A lysine stands among acidic and aromatic side chains on the strands of this target, a cupin domain protein from Rhodococcus annotated as an (S)-ureidoglycine aminohydrolase. The binder is a nanobody, numbered straight along its chain rather than by an antibody convention. Every structure and every change in binding described here is computed, and none is measured.

Target: MTGPAAGVVAWESGPHIEARTADLDYHRLPDEQVIGDSVPMVGERVLGDFAGVTVGVWEIEPSVSSDVEIDEVFVVLSGDATVQFDDGTPDLELGPGSVVHVRSGQKTRWIVRDTLRKIFIAAPAT

Starting nanobody: QVQLQESGGGLVQAGGSLRLSCAKSGRTSRNYSMGWFRQAPGKEREFVAAIILKYGITNYADSVKGRFTILRDKGMNTAYLQMNSLEPEDTAVYYCAAWTGTSVTEESVDFWGQGTQVTVSS

The predicted pose of the binder on its target:
């Protein structure tokens, strides 16, 4: 089987993708991240690479979850959430227009009240 | 305790394909990446491919780009390495790895599988 060109998901349909309505691939959040008994669906789609980082869209249903972050910047498109940190960083209140830099290894708790959709810009594993 | 179980290795002719799988078991809140390294006879173990489970972000060694594809299942417990257009220099023991950081160095790996042999004959 011959594969596509080396690397990553390419920008297939030209320079513009509408992130607010882009179709995503959904899966259940892994059980070890779920706090409580309600398991949210998570949607995600890698759009492509740019300047050594990966750009994509991500969303999660209302839920409470834990995570250990990777190095990324994200921009919230819609939704409502609080992010709590275990390292003394003050709680973040997220809504449309929030721009956040989280660092690899930060432990977080995400309290999502309305489905949160964001653009993520993340470094690949190196 | 996280444990990694590999399967899918074997002997294949050059130009052929194999799919490796690695099943993760045991409880952990910390594994955010899975991937493969490989070690050919007389060589250092080298990075092959990784997937960051959170977003499905993939990374590949230059030597395998376009030929190998790393995939995850929706349950986030199993990673697969689809290896196409295999060449004799792909012959190696392939080790599944799991880790919580973003570095793909051997020293950053938290858990290793036992290794599975892939042999590509000419």
């Amino acid at each position: 089987m011959t594969g596509p060109a080396a690397g990553v998901v390419a920008w297939e349909s030209g320079p513009h993708i509408e992130a607010r309505t882009a179709d995503l691939d959904y899966h259940r959040l892994p059980d070890e991240q779920v706090i409580g008994d309600s398991v949210p669906m998570v949607g995600e789609r890698v759009l492509g690479d740019f300047a050594g980082v990966t750009v994509g869209v991500w969303e999660i249903e209302p839920s409470v979850s834990s995570d250990v972050e990777i190095d990324e910047v994200f921009v919230v498109l819609s939704g409502d959430a609080t992010v709590q940190f275990d390292d003394g960083t003050p709680d973040l209140e997220l809504g449309p227009g929030s721009v956040v830099h989280v660092r690899s290894g930060q432990k977080t708790r995400w309290i999502v009240r309305d489905t949160l959709r964001k653009i993520f810009i993340a470094a690949p594993a190196t | 305790q996280v444990q990694l179980q590999e399967s899918g290795g074997g002997l294949v002719q050059a130009g052929g394909s194999l799919r490796l799988s690695c099943a993760k078991s045991g409880r952990t809140s910390r594994n955010y990446s899975m991937g493969w390294f490989r070690q050919a006879p007389g060589k250092e173990r080298e990075f092959v491919a990784a997937i960051i489970l959170k977003y499905g972000i993939t990374n590949y060694a230059d030597s395998v780009k376009g030929r190998f594809t790393i995939l995850r299942d929706k349950g986030m417990n199993t990673a697969y390495l689809q290896m196409n257009s295999l060449e004799p220099e792909d012959t190696a023991v392939y080790y599944c790895a799991a880790w919580t950081g973003t570095s793909v160095t051997e020293e950053s790996v938290d858990f290793w599988g036992q290794g599975t042999q892939v042999t590509v004959s000419s």

In the starting model, the nanobody's CDR2 loop lies against that lysine, target K118, and its neighbours. CDR1 touches target V68, CDR3 meets the target's C-terminal tail, and several framework residues join in. Each design is compared with the parent sequence, the best one so far.

Can I order S29K with K54N without worrying about losing binding? Prediction: no, binding likely drops. Binder S29 in CDR1 only grazes target E32, but K54 in CDR2 forms salt bridges with target D67, E69 and E72. The variant cannot be placed reliably, plausibly because neutral asparagine gives up that charge pairing.

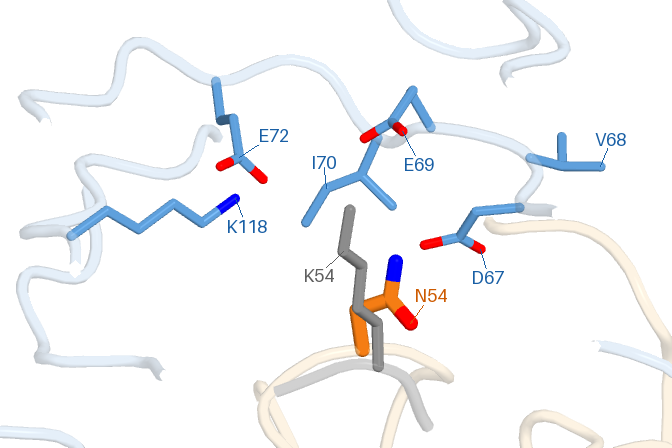
K54N near target D67, E69, E72 and K118, with the old side chain gray, the new one orange and target residues blue. In every panel, a dashed line is a polar contact in that particular model; the text goes by what most predictions agree on, which may be fewer bonds.

Up, down, or flat: binding after S29K, T102F and V104N? Prediction: flat. In CDR3, F102 trades threonine's contacts with target I70 and T126 for packing on target S104 and G105, while N104 keeps target A125 but leaves T126. Binder K29 finds no lasting partner, and framework K24 loses its salt bridge to target E32. The parent sequence stays.

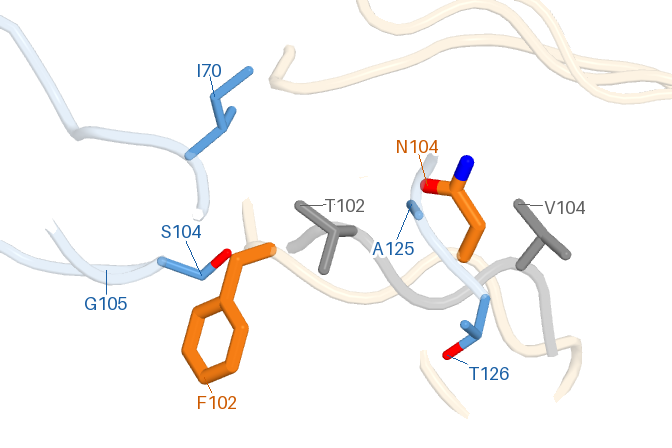
T102F and V104N with target I70, S104, G105, A125 and T126.

Is the T28D, Y32L variant better, worse, or the same as the parent sequence? Prediction: better. In CDR1, leucine packs on target V68 just as tyrosine did, and position 28 gives up a faint touch on target E32. Leucine may suit the small, nonpolar valine, but the contacts show no clear gain. Both substitutions enter the parent sequence.

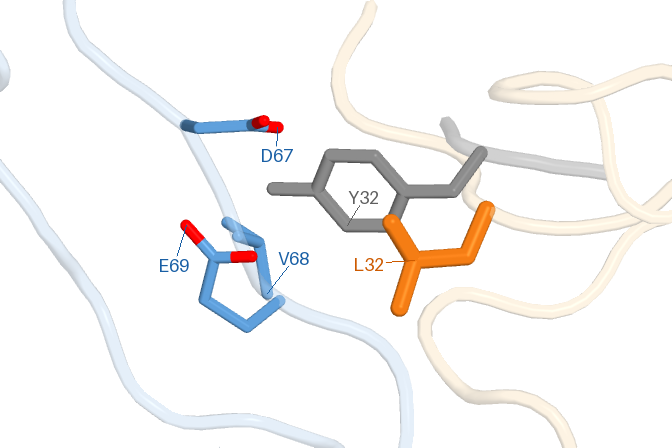
Y32L beside target D67, V68 and E69.

Is the R30K, T105I variant worth pursuing? Prediction: not for binding, which is about unchanged. Lysine keeps the positive charge in CDR1 and rests more fully on target V68, while CDR3 position 105 only brushes target T126 either way. Neither is kept.

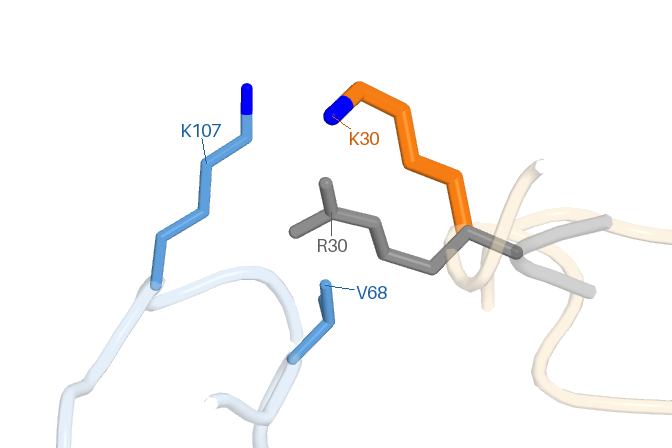
R30K with target V68 and K107.

Is binding diminished in the R30Y, K54W variant? Prediction: yes, greatly. Binder R30 has little contact, but K54 pairs with target D67 and E69. The variant has no dependable pose, perhaps because two aromatic rings replace positive charges facing an acidic surface.

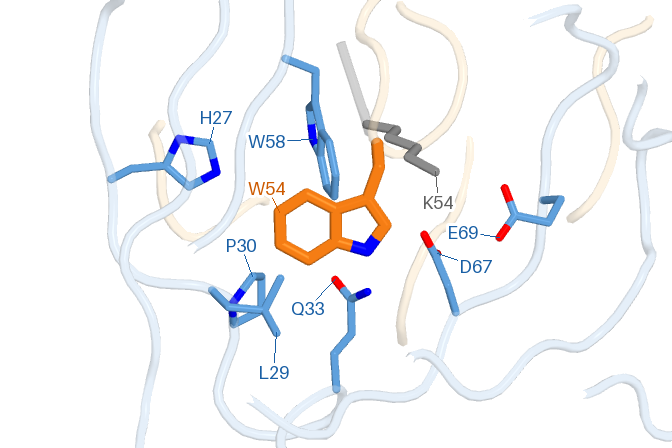
K54W overlaid on the parent's pose, with target W58, D67 and E69.

Can R30S, Y55G and T102V be regarded as beneficial for engaging the target? Prediction: no, they are very detrimental. Binder Y55 in CDR2 packs on target W58, I70, E72 and F120 and hydrogen bonds to E72 and K118. Glycine offers none of this, the likeliest reason no trustworthy pose emerges. Still, R30's charge and the T102 hydroxyl, probably the partner of target S104, go too.

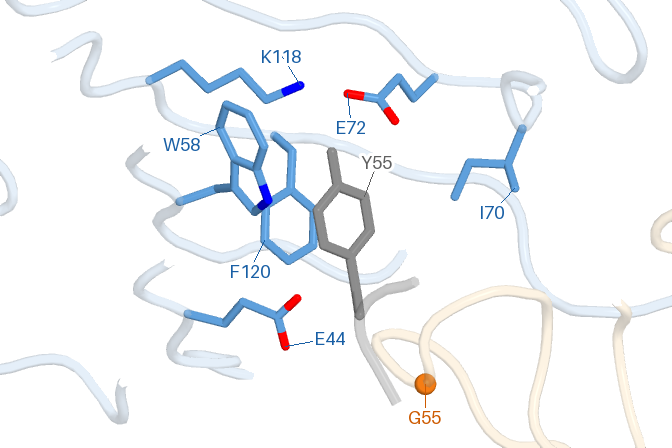
Y55G overlaid on the parent's pose, with target W58, I70, E72, K118 and F120.

Is it safe for binding to order S29F, L32F and I52P? Prediction: no, binding likely falls sharply. The original side chains rest on target E32, V68, and the I70 and A125 pair, respectively, and the variant finds no convincing position. Proline could distort CDR2, or the added rings could crowd CDR1.

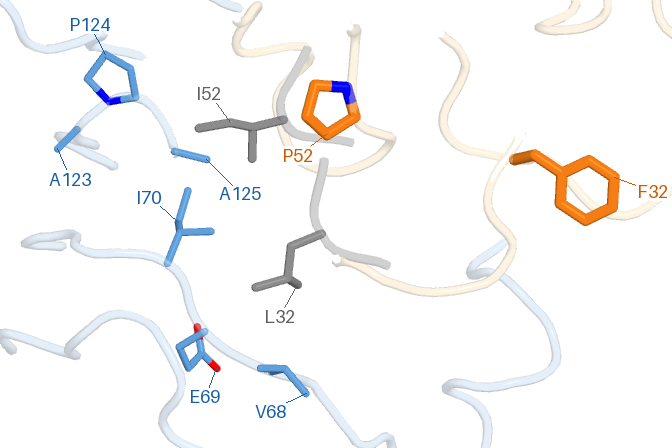
I52P and L32F near target V68, I70 and A125.

Does binding go up, down, or stay flat after L32F, I57A and V104F? Prediction: down. Binder F32 lets go of target V68, A57 still touches target T54, and F104 lies on target P124 and A125 instead of A125 and T126. The pose shifts, costing binder T102 its backbone hydrogen bond to T126. The larger rings may be hard to fit.

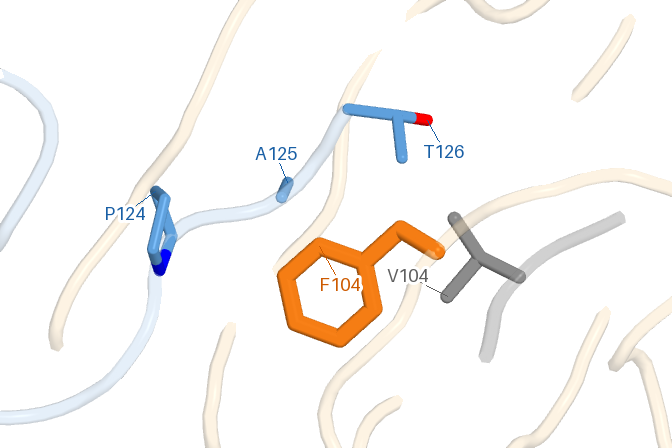
V104F with target P124, A125 and T126.

Is the I52F, G56S, T102V variant better, worse, or the same? Prediction: about the same. In a shifted pose, binder F52 leaves target I70, while V102 packs on V68 and I70 but loses threonine's hydrogen bonds. Binder S56 skims target E44 and V46, and framework R72 loses its salt bridge to E44. Gains seem to offset losses, and the parent sequence stands.

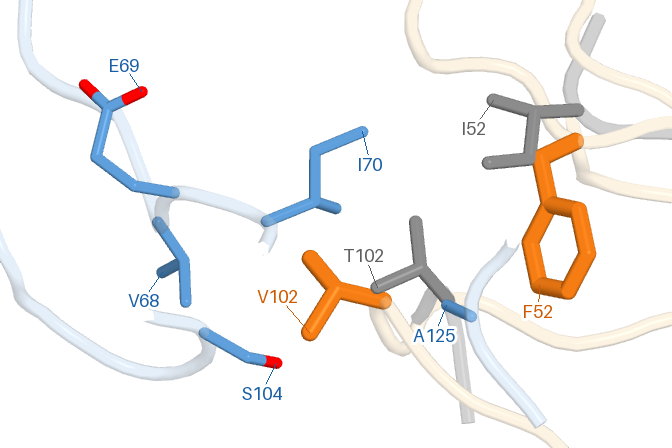
T102V and I52F, with the old binder overlaid on the new pose, near target V68, I70, S104 and A125.

Is the I52F, S103G, T105D variant worth pursuing? Prediction: yes, it binds better. Here F52 packs on target I70, while both CDR3 positions remain at the fringe of target T126. The pose shifts so that binder N31 hydrogen bonds to target D67 and the V68 backbone, and K54 meets target W58. These gains may outweigh the lost contacts, including binder K54's salt bridge to target E69. All three substitutions carry forward.

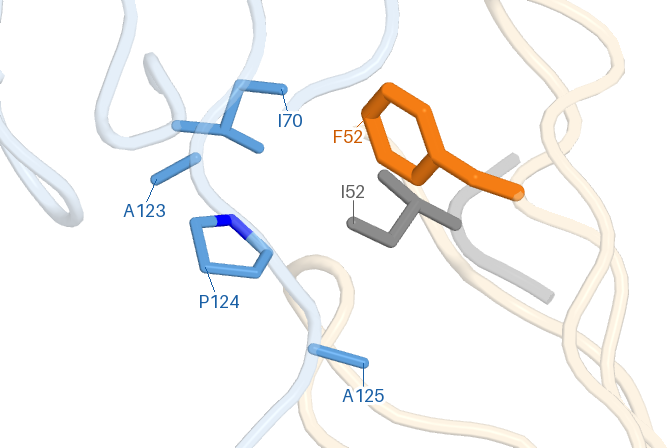
I52F with target I70, A123, P124 and A125.

Is binding diminished by N31M, K54M and I57N? Prediction: yes, severely. Methionines cannot reproduce the N31 side chain's hydrogen bond or K54's salt bridge, both to target D67. Asparagine also puts a polar group where binder I57 packs on target T54 and F120. Any of these could explain why no reliable pose appears.

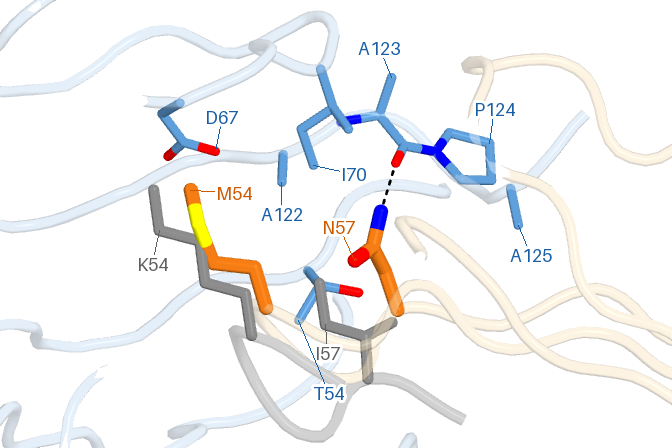
K54M and I57N with target T54, D67, I70 and P124.

Can Y55F with I57Y be regarded as beneficial? Prediction: no, the pair is highly detrimental, and its placement is uncertain. Phenylalanine lacks the hydroxyl that bonds to target E72 and K118, and tyrosine may be too bulky for the space by target T54 and F120.

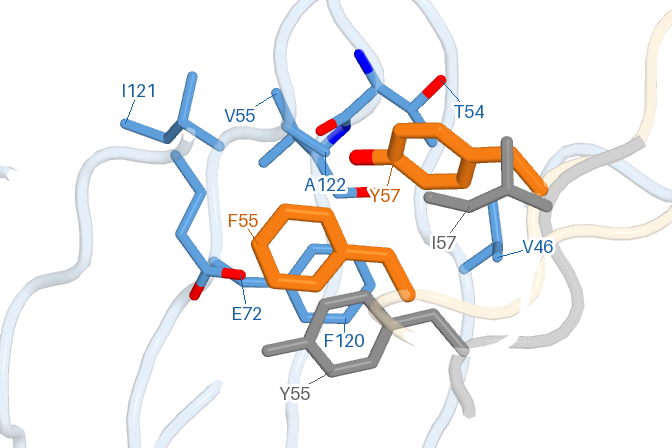
Y55F and I57Y overlaid on the parent's pose, with target T54, E72 and F120.

Can I order F52T with I57Y and expect to keep binding? Prediction: no, binding likely drops steeply. Threonine replaces a ring on target I70 with something smaller and more polar, and again no pose is convincing. Sharing I57Y with the previous design makes it a suspect, though it is never tested alone.

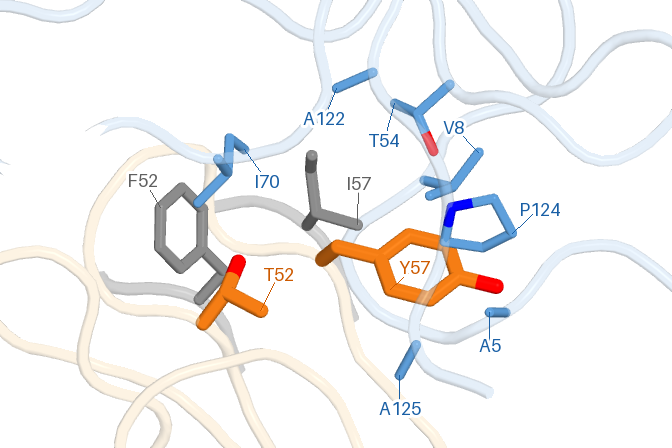
I57Y and F52T with target T54, I70, A122 and P124.

Up, down, or flat after R30M, T58I and N59D? Prediction: far down. In CDR2, D59 gains hydrogen bonds to target T126 and I58 brushes target P124, while position 30 leaves target V68. But the nanobody adopts a different pose, so the new bonds probably replace a better arrangement instead of adding to it.

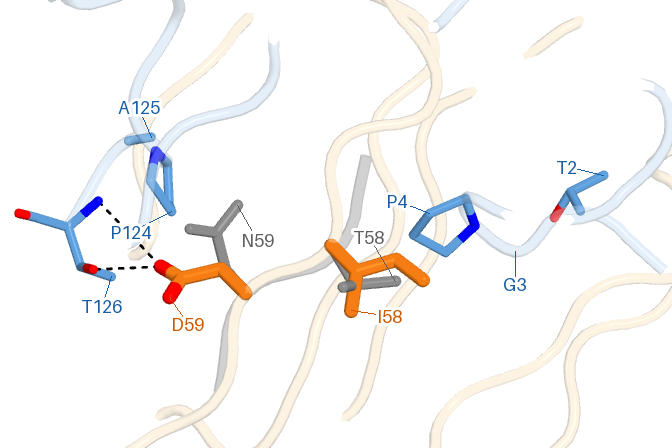
N59D and T58I, with the old binder overlaid on the new pose, near target P124, A125 and T126.

How does the K54L, T102I, V104A variant compare with the parent sequence? Prediction: much worse, with no settled pose. Both CDR3 residues touch the target only lightly in this parent, so suspicion falls on leucine, which cannot pair with target D67 as lysine does.

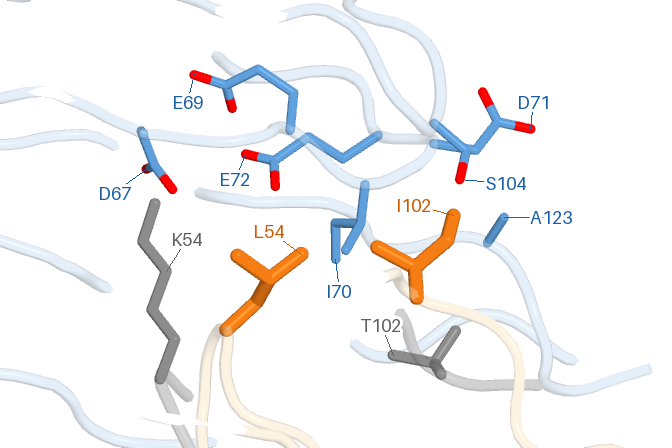
K54L and T102I overlaid on the parent's pose, with target D67, E69, I70 and S104.

Is the D28S, K54T, G56L variant worth pursuing? Prediction: no, it binds far worse and cannot be placed with confidence. Binder D28 and G56 merely graze target E32 and V46. Threonine removes the salt bridge to target D67, and leucine may strain a loop that had a flexible glycine.

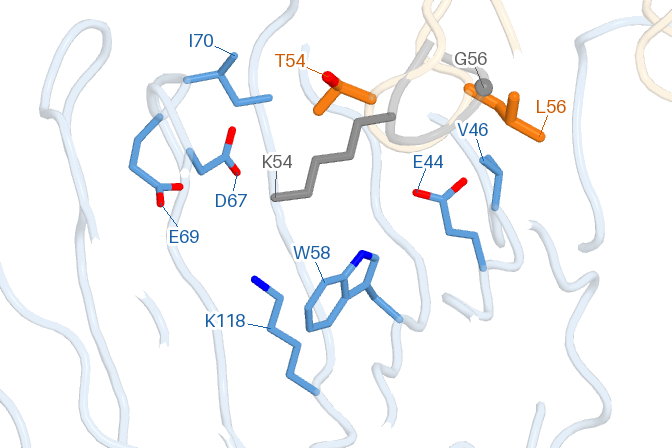
K54T and G56L with target V46, W58, D67 and K118.

Is binding diminished by A50N, F52V and G103S? Prediction: no, it is enhanced. Binder position 50 has no steady contact before or after, V52 touches target I70 more lightly than phenylalanine, and the restored S103 stays peripheral. The benefit may be indirect: the pose shifts, and although N31 loses its bond to target D67, binder R30 forms a salt bridge there and L32 returns to target V68. This becomes the parent sequence.

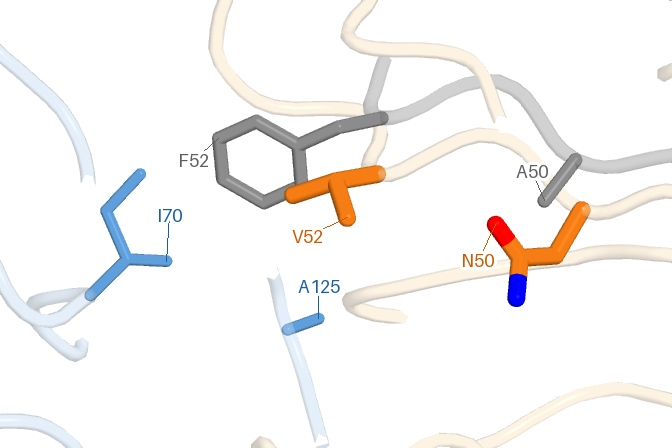
F52V and A50N with target I70 and A125.

Can R30T with Y55F be regarded as beneficial? Prediction: no, it is strongly detrimental. Binder F55 keeps the packing on target W58, I70, E72 and F120 but loses the hydrogen bonds, including those to E72 and K118. Binder T30 abandons target E32, Q33 and D67, and K24 loses its salt bridge in the shifted pose. Ring packing seems insufficient, though the two substitutions cannot be separated.

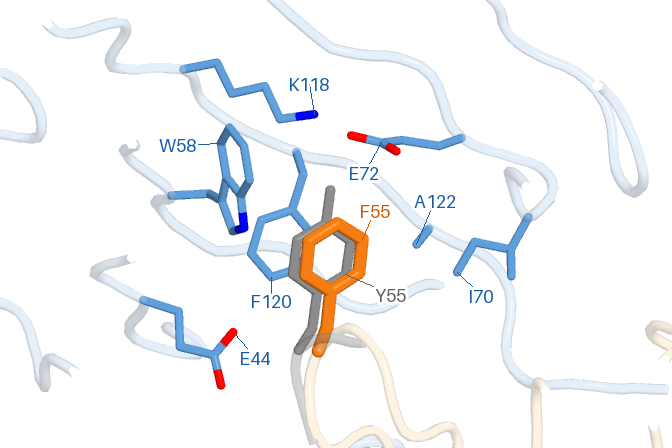
Y55F with target W58, I70, E72, K118 and F120.

The best design is therefore the last parent sequence, which differs from the start by T28D, Y32L, A50N, I52V and T105D. It is predicted to bind far better, with a confidently modelled interface.

Final nanobody: QVQLQESGGGLVQAGGSLRLSCAKSGRDSRNLSMGWFRQAPGKEREFVANIVLKYGITNYADSVKGRFTILRDKGMNTAYLQMNSLEPEDTAVYYCAAWTGTSVDEESVDFWGQGTQVTVSS

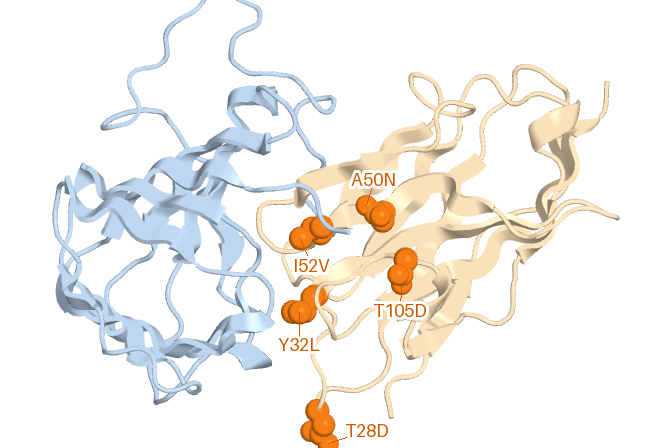
The final complex, target pale blue and binder pale orange, with side chains that differ from the start as orange spheres.

For this target, the predictions favor a CDR2 built around K54 and Y55. Lysine supplies positive charge to target D67 and E69 despite nearby K118. Tyrosine supplies a ring for target W58, I70 and F120 and a hydroxyl for E72 and K118. Every design replacing either fares worse, although always alongside other substitutions.

Around that core, the models favor leucine at binder position 32 against target V68, isoleucine at 57 against target T54, and a nonpolar side chain of adaptable size at 52. A positive residue at 30 also looks useful, with arginine reaching target D67. In the final model, binder K24, R27 and R72 pair with target E32, D31 and E44, while framework K74 and M76 rest on target H27. CDR3 appears more forgiving. The changes to avoid, on these predictions, are an uncharged residue at 54, loss of the hydroxyl at 55, and probably tyrosine at 57, phenylalanine at 32 or proline at 52.